Designing a nanobody against a Flavobacterium DUF6705 protein

The starting design is a 112-residue nanobody that rests its CDR2 and CDR3 loops, with some framework and a little of CDR1, against a DUF6705 domain-containing protein from Flavobacterium. All structures and outcomes here are predicted by computation, and none is measured.

Target sequence: MTRILFFFLIATIGLTAQKKVVPLEEKVNYTLNNPDFEDTLFLDVNQRLTPFLGKWKSSQEGYEVEFIITQYFDTNNHQDGLFGGIKVVKEGIVILDTTKYTGPNYITGGIFSNPKDTQTVLLFFSEISEKWVCGHVSEITLTLAHTGTLKWNLDEKYNLSTIQLPKNLEFKKEIE

Starting nanobody: EVQLVESGGGLVQAGGSLRLSCVASGITVSKHSLAWYRQPPGNERDWVATIFEDFRIFADSVKGRFTVSRDNAKNTLYLQMNSLEPEDTATYYCWDSDSRIWGQGTLVTVSS

Predicted structure:
């Protein structure tokens, strides 16, 4: 059935052959000059997301963290994006595990704030509301060093998250 | 000085639609991380949606029903609410995550 889904996507693109394609990393500059956002696709034609994809591991100060980054197409944002699964273990105790998709928490994004700096990408950690627990969103900046180390900085910006994720991490890509 | 002013709230029947506006001053909406929150009667503020550089994310409870957009010329953020349900009844707030400023809110009441 993958061929049917692939054909449907190709057919959709073909039916909208008049749609404008903009490189993903240039989306940040496009909104000031684009009256037709709905007719524009922001695709990763220069493969700026590719270096972030895969399984990443960090082991720091009693934390063991596994971060799995995959690419998807975000229909609501008309763009290629990143989806993240994360498992955080502190001193042998699992604090959070979204790698099994057992809960509603998401890491999504794929935002380049500077077209000339494609080594830095923004994601969001989204906590959904449940009875007695308000929803929350945090910003995650990923920076890929030339050495292949992935740096993670989490900024909660407002309410303290009920899930205490590490604010600063360094990951190395797991070689399979 | 940063100010956010919401409008567009009111009474609407279940299944209906409503568009909220948040007019900003003191910031440029296209450069900020902006969000909608809602506070149901007797409850705390709950995250609804965020927009940053035209990337939009939504709480699961509103995904597929609500959309968020900006008009940069008017420095205004919008929340389009479709297929409204009684549990969507709340005061809706605009929030600038970068300056940490709330608007005063606009009340939405959805009748069954």
């Amino acid at each position: 059935m993958t061929r049917i889904l692939f054909f449907f996507l190709i057919a959709t693109i073909g039916l909208t052959a008049q749609k404008k394609v903009v490189p993903l990393e240039e989306k940040v500059n496009y909104t000031l000059n684009n009256p037709d956002f709905e007719d524009t696709l922001f695709l990763d034609v220069n493969q700026r997301l590719t270096p972030f994809l895969g399984k990443w591991k960090s082991s720091q100060e009693g934390y063991e963290v596994e971060f799995i980054i995959t690419q998807y197409f975000d229909t609501n944002n008309h763009q290629d994006g990143l989806f993240g699964g994360i498992k955080v273990v502190k001193e042998g105790i699992v604090i959070l595990d979204t790698t099994k998709y057992t809960g509603p928490n998401y890491i999504t994004g794929g935002i380049f704030s500077n077209p000339k700096d494609t080594q830095t990408v923004l994601l969001f950690f989204s906590e959904i509301s449940e009875k007695w627990v308000c929803g929350h969103v945090s910003e995650i900046t990923l920076t890929l060093a030339h050495t292949g180390t992935l740096k993670w900085n989490l900024d909660e910006k407002y309410n303290l998250s009920t899930i205490q994720l590490p604010k600063n991490l360094e990951f190395k890509k797991e070689i399979e | 000085e940063v100010q956010l002013v919401e409008s567009g709230g009111g009474l609407v029947q279940a299944g209906g639609s409503l568009r909220l506006s948040c007019v900003a001053s003191g910031i440029t909406v296209s450069k900020h991380s902006l969000a909608w929150y809602r506070q149901p009667p007797g409850n705390e503020r709950d995250w609804v949606a965020t927009i940053f550089e035209d990337f939009r994310i939504f709480a699961d409870s509103v995904k597929g029903r609500f959309t968020v957009s900006r008009d940069n010329a008017k420095n205004t953020l919008y929340l389009q609410m479709n297929s409204l349900e009684p549990e969507d009844t709340a005061t809706y707030y605009c929030w600038d995550s970068d300056s940490r400023i709330w608007g005063q809110g606009t009340l939405v009441t959805v009748s069954s």

Numbering runs sequentially along each chain, following no antibody scheme. In CDR2, the binder's Phe52, Phe55 and Ile57 cover a hydrophobic patch formed by target Ile111, Leu122 and Phe124. CDR3 meets target Lys157 and Tyr158, while framework Trp47 lies against target Ser126, Gly135 and Val137. Each round mutates the working design, the best nanobody so far.

What happens with glutamate in place of both Phe52 and Arg100? Predicted binding is far weaker. Phe52 covers target Ile111 and Leu122, and Arg100 hydrogen-bonds to the backbone of target Lys157. The variant has no reliable pose, but a charge plausibly suits that greasy patch poorly.

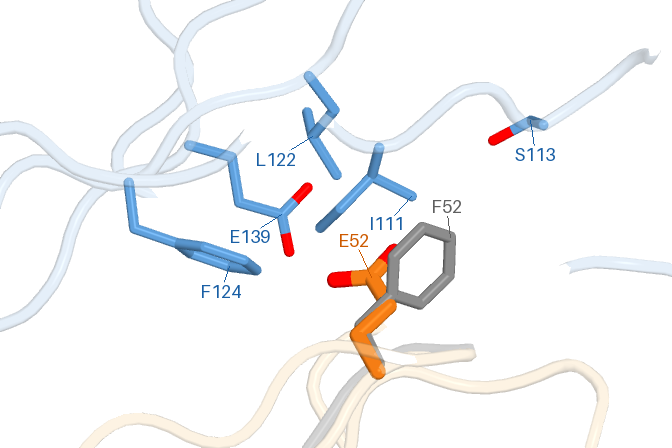
Glutamate (orange) in place of Phe52 (gray), overlaid on the earlier pose near target Ile111, Leu122 and Phe124 (blue). Each close-up shows one of several predicted models, with close polar atoms joined by dashes; the text follows the consensus of the predictions, so the two can differ.

How about threonine in place of Arg56? The calculation strongly disfavors it. Arginine lies against target Phe37 and hydrogen-bonds through its own backbone to target Asn77. Threonine may lack the reach for such packing, though its placement is uncertain.

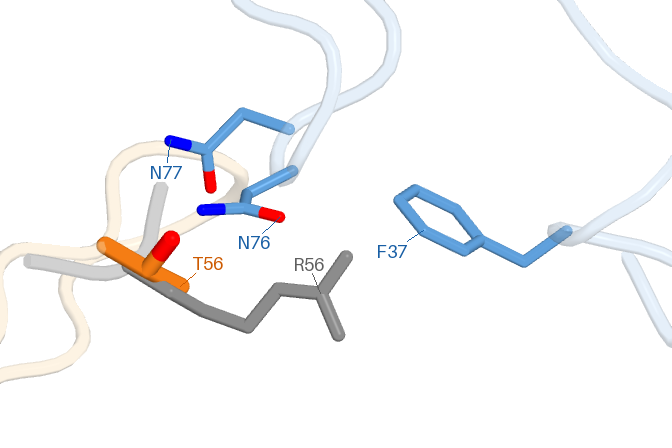
Threonine in place of Arg56, overlaid near target Phe37, Asn76 and Asn77.

And glycine in place of Arg56? This also comes out far behind, without a dependable pose. Both replacements retain a backbone capable of hydrogen bonding, which suggests that arginine's side chain matters.

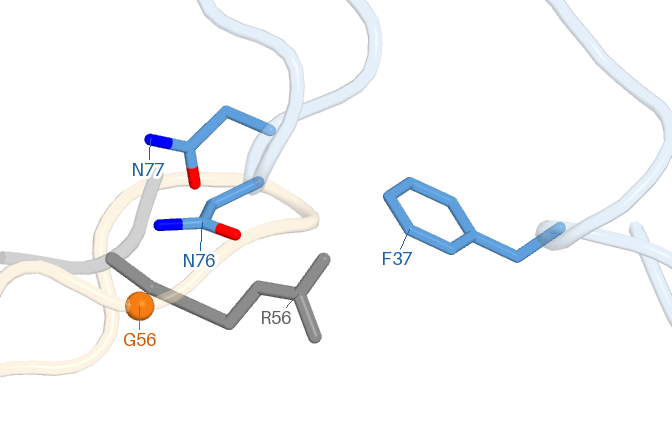
Glycine in place of Arg56, overlaid near target Phe37, Asn76 and Asn77.

What of threonine in place of Asp54, with phenylalanine in place of Trp95? The pair is predicted to bind more tightly and enters the working design. Position 54 trades a hydrogen bond to target Thr31 for broader packing across Thr31, Leu32 and Phe37, perhaps helped by threonine's methyl group. Phe95 keeps target Tyr158 and adds Lys157, while binder Glu53 eases off target Ile111. Neither mutation can claim the gain alone.

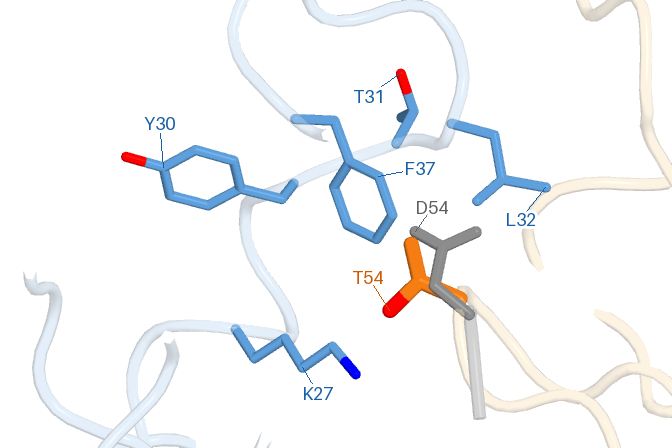
Threonine in place of Asp54, beside target Thr31, Leu32 and Phe37.

How do methionine in place of Glu53 and valine in place of Phe55 fare? They fall far behind in the prediction. Met53 settles against target Val28, which glutamate only grazes. But where Phe55 spans target Asn77, Gln79, Gly109, Ile111 and Phe124, valine keeps just Asn77 and Ile111, a likely source of the loss.

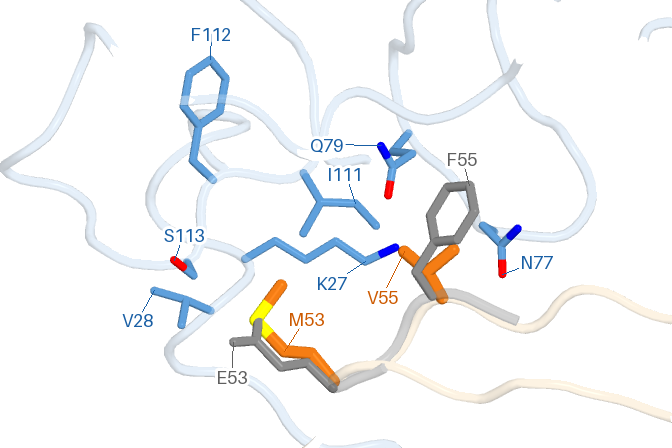
Methionine and valine in place of Glu53 and Phe55, near target Val28, Asn77 and Ile111.

What follows from aspartate in place of both Ser33 and Thr54? Predicted binding is much weaker, and no pose is trustworthy. Ser33 hydrogen-bonds to target Glu139, which an aspartate might repel, and restoring Asp54 may forfeit threonine's packing.

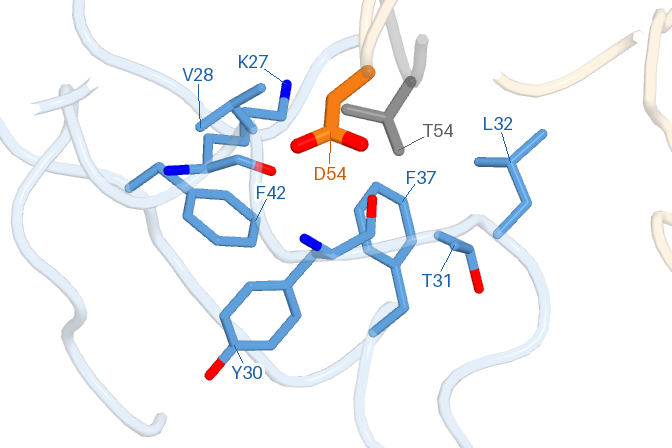
Aspartate in place of Thr54, overlaid near target Thr31, Leu32 and Phe37.

What about lysine in place of Thr54, with valine in place of Arg56? This round is heavily disfavored by the calculation. Both outgoing residues rest on target Leu32 in the working design. A long charged chain and a short branched one may spoil that fit, but the variant cannot be placed with confidence.

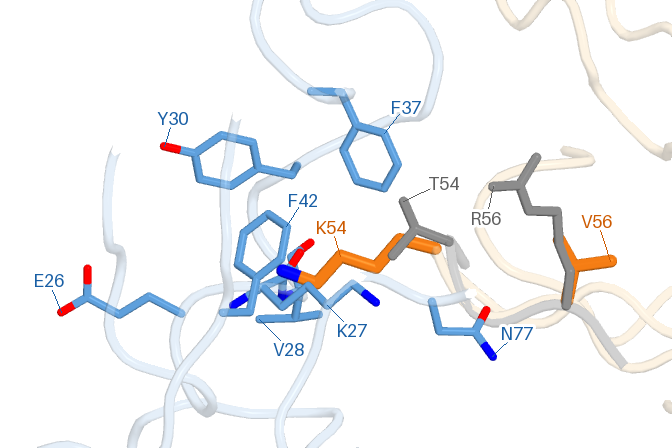
Lysine and valine in place of Thr54 and Arg56, overlaid near target Tyr30, Phe37 and Asn77.

Where does arginine in place of Phe55 lead, alongside alanine in place of Ser97? The variant is predicted to bind far more weakly, with an unsettled pose. Ser97 leans on target Lys157, and Phe55 covers a partly hydrophobic surface that probably accepts a charge poorly.

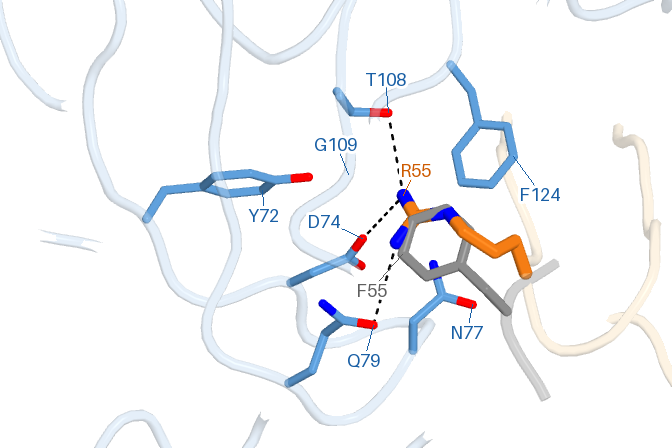
Arginine in place of Phe55, near target Asn77, Gln79 and Phe124.

How does threonine in place of Ser33 do, with glycine in place of Arg100? The pair comes out ahead in the prediction, and both are carried forward. Thr33 preserves the hydrogen bond to target Glu139. Removing arginine sacrifices a salt bridge to target Asp155 but takes a positive charge away from Lys157. Binder Ser97 exchanges packing on that lysine for a backbone hydrogen bond with target Tyr158, while binder Thr50 shifts from target Phe124 to Val137. Less repulsion and a more pliable CDR3 could both contribute.

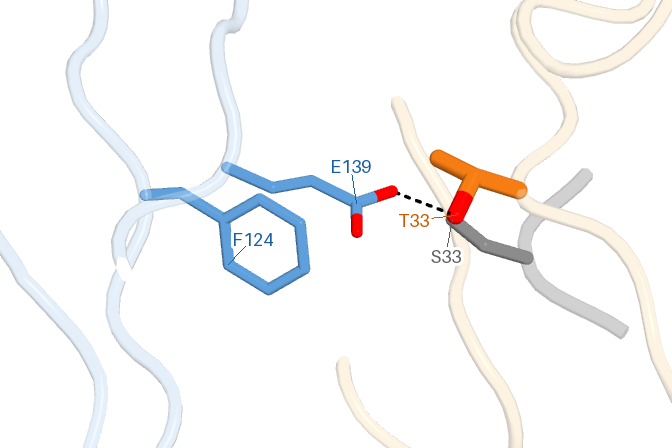
Threonine in place of Ser33, beside target Phe124 and Glu139.

What if isoleucine goes in place of Thr33, and threonine in place of Gly100? Predicted binding is weaker. Isoleucine touches target Glu139 but has no hydroxyl to bond with it. Thr100 sits more closely on target Tyr158, yet binder Ser97 loses its backbone bond there. The missing hydrogen bonds may outweigh the added packing.

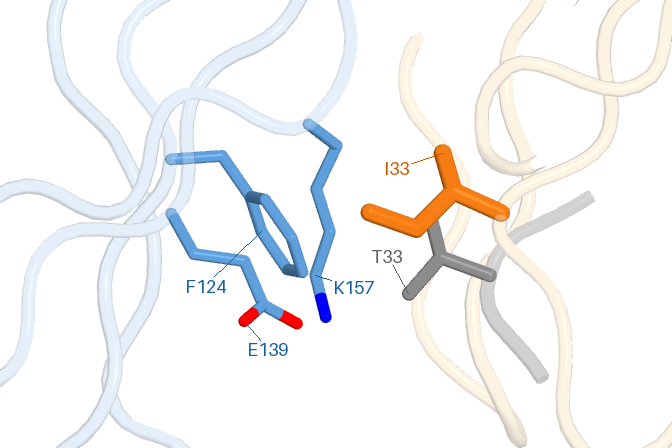
Isoleucine in place of Thr33, near target Phe124, Glu139 and Lys157.

And glycine in place of Phe55, with alanine in place of Ser97? The calculation strongly disfavors them and finds no convincing pose. Alanine could still make serine's backbone bond, so suspicion falls mainly on the missing ring.

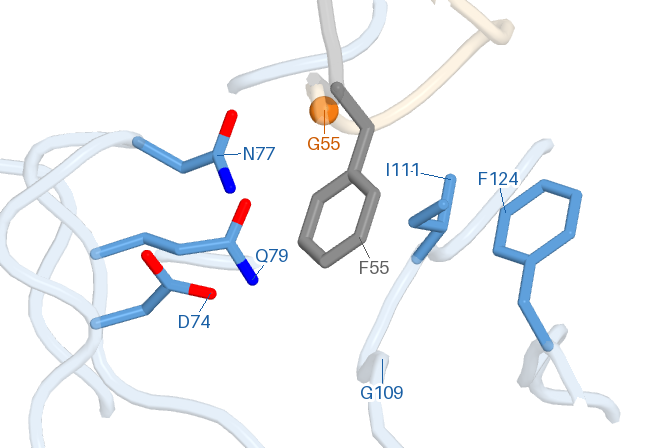
Glycine in place of Phe55, overlaid near target Gln79, Ile111 and Phe124.

What does tyrosine in place of Ser97 do? Predicted binding is about the same, so serine stays. Tyrosine retains the backbone bond to target Tyr158 and also reaches Val137, Lys157 and Asn159. The contacts do not explain why this brings no gain.

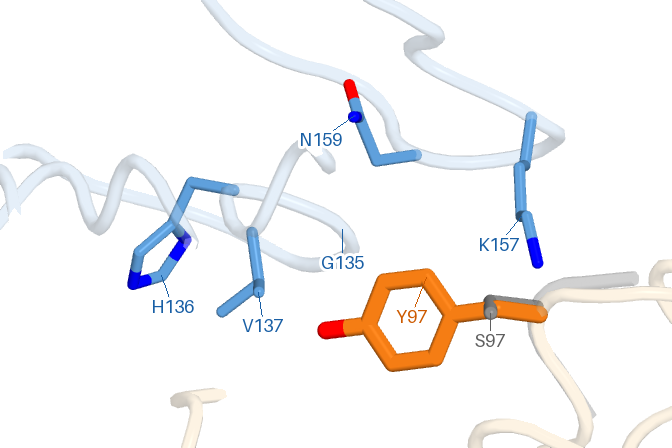
Tyrosine in place of Ser97, beside target Val137, Lys157 and Asn159.

How about asparagine in place of Phe55 and glutamate in place of Asp98? They come out far behind in the prediction. Asn55 hydrogen-bonds to target Gln79 but abandons Gly109 and Phe124. Glu98 loses aspartate's salt bridge to target Lys157 while remaining near the like-charged Glu139. Either loss could be costly.

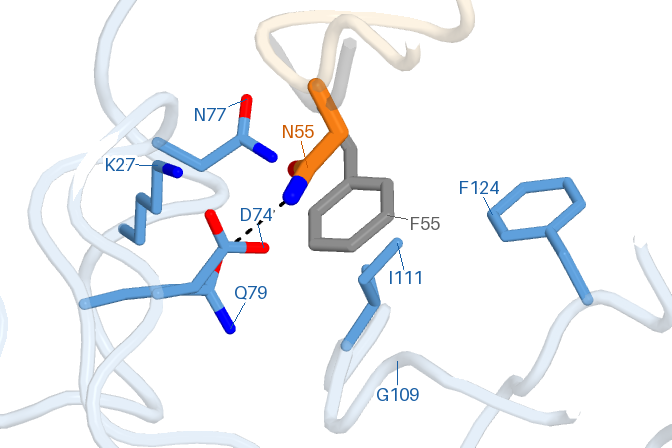
Asparagine in place of Phe55, near target Asn77, Gln79 and Ile111.

What comes of threonine in place of Arg56, with glutamine in place of Asp98? Predicted binding is far weaker. By now Arg56 forms a salt bridge with target Glu38 and a hydrogen bond to the backbone of Asn76; threonine keeps only the bond to target Asn77. Neutral Gln98 gives up target Lys157, so both loops lose a charge pair, which probably explains the drop.

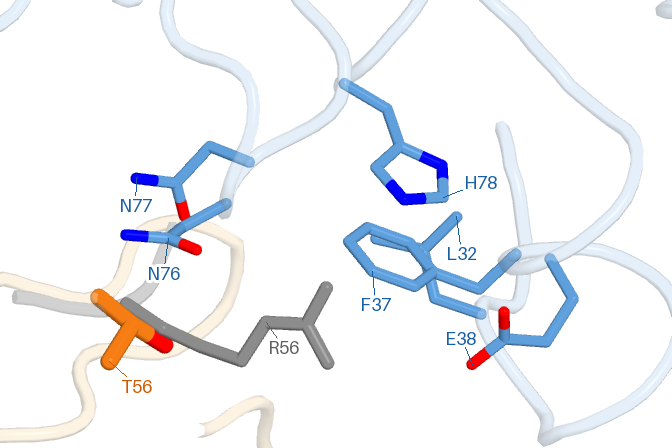
Threonine in place of Arg56, near target Glu38, Asn76 and Asn77.

What about threonine in place of Ser99? The prediction is essentially unchanged, and serine remains. Either residue merely brushes target Tyr158, apparently leaving an extra methyl group little to do.

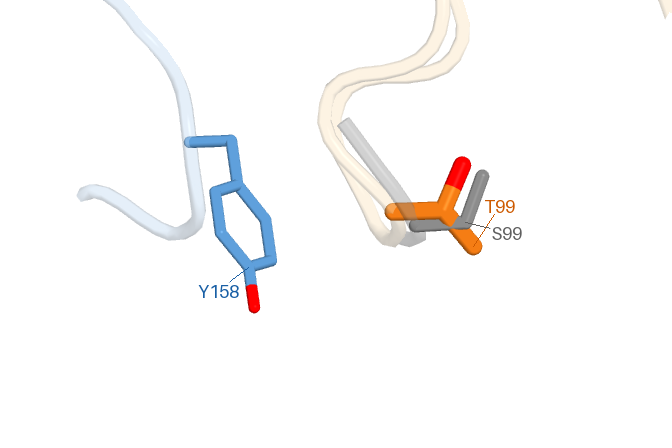
Threonine in place of Ser99, near target Tyr158.

How do lysine in place of Glu53 and valine in place of Phe55 fare? The pair is predicted to bind more weakly. Lys53 reaches target Ile111 and Leu122, which glutamate does not, but Val55 lets go of target Gln79 and Gly109. Neighboring contacts shift too, with binder Phe52 leaving target Leu122, and the gains seem insufficient to replace the ring.

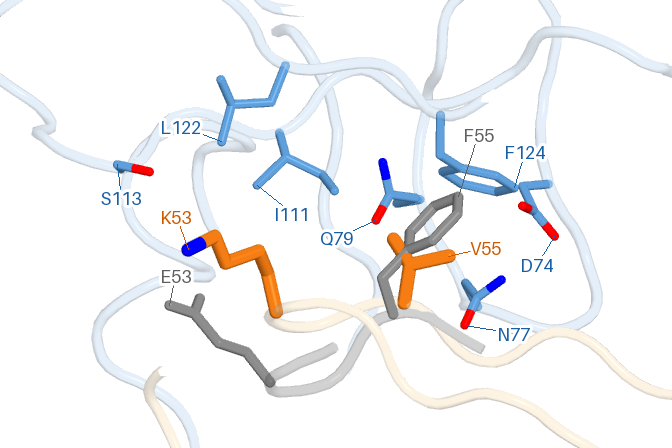
Lysine and valine in place of Glu53 and Phe55, near target Ile111, Leu122 and Phe124.

And valine in place of Phe55 alone? The calculation disfavors it. Valine holds target Ile111 and Phe124 but misses Asn77, Gln79 and Gly109. With the mutation isolated, we can infer that this site rewards breadth as well as hydrophobicity.

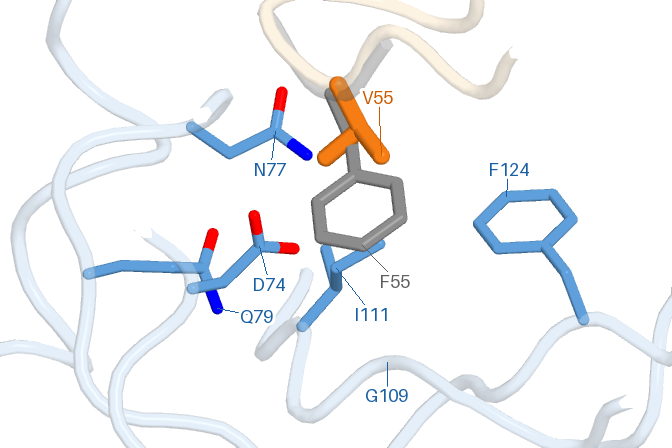
Valine in place of Phe55, near target Gln79, Ile111 and Phe124.

What happens with proline in place of Phe58? Predicted binding is stronger, and proline joins the working design. Phe58 has no lasting target contact, and proline only skims target Asn76 and Tyr106. However, the backbone of binder Arg56 gains a hydrogen bond to target Asn76, suggesting that proline's rigidity holds the loop in a useful shape.

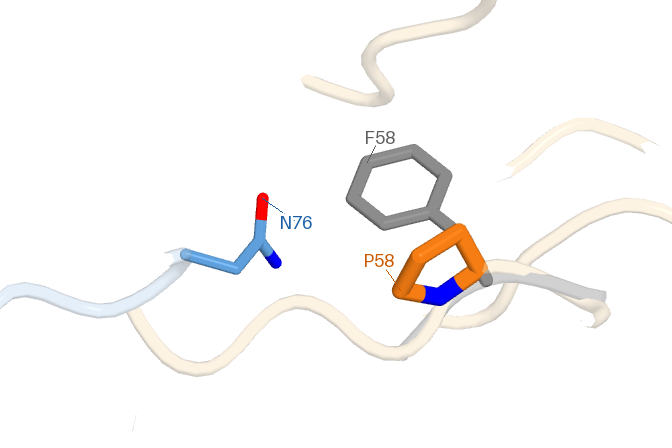
Proline in place of Phe58, near target Asn76.

That working design is the best overall, far ahead of the start in the prediction and with a confidently modelled interface. Its mutations give it Thr33, Thr54, Pro58, Phe95 and Gly100.

Final nanobody: EVQLVESGGGLVQAGGSLRLSCVASGITVSKHTLAWYRQPPGNERDWVATIFETFRIPADSVKGRFTVSRDNAKNTLYLQMNSLEPEDTATYYCFDSDSGIWGQGTLVTVSS

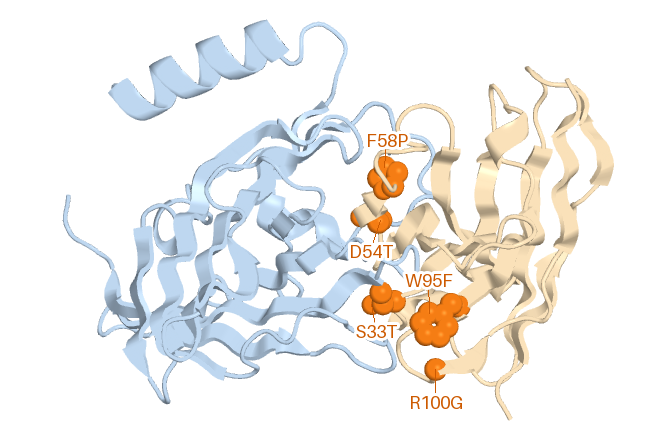
The final complex, with target pale blue, binder pale orange and mutated side chains as orange spheres.

So what does this target want? The predictions favor a CDR2 with a broad aromatic ring at 55, supported by Phe52, over target Ile111 and Phe124. They favor arginine at 56, reaching target Glu38, and proline at 58. Threonine at 54, phenylalanine at 95 and glycine at 100 also belong to the favored combination, though each arrives with a partner. A small hydroxyl-bearing residue at 33 suits target Glu139, aspartate at 98 pairs with target Lys157, and binder positions 97 and 99 show some tolerance.

The predictions argue against shrinking residue 55 or shortening residue 56. More tentatively, since the evidence comes from paired mutations, they discourage a polar residue at 55, a charge at 33, 52 or 54, and losing the salt bridge at 98.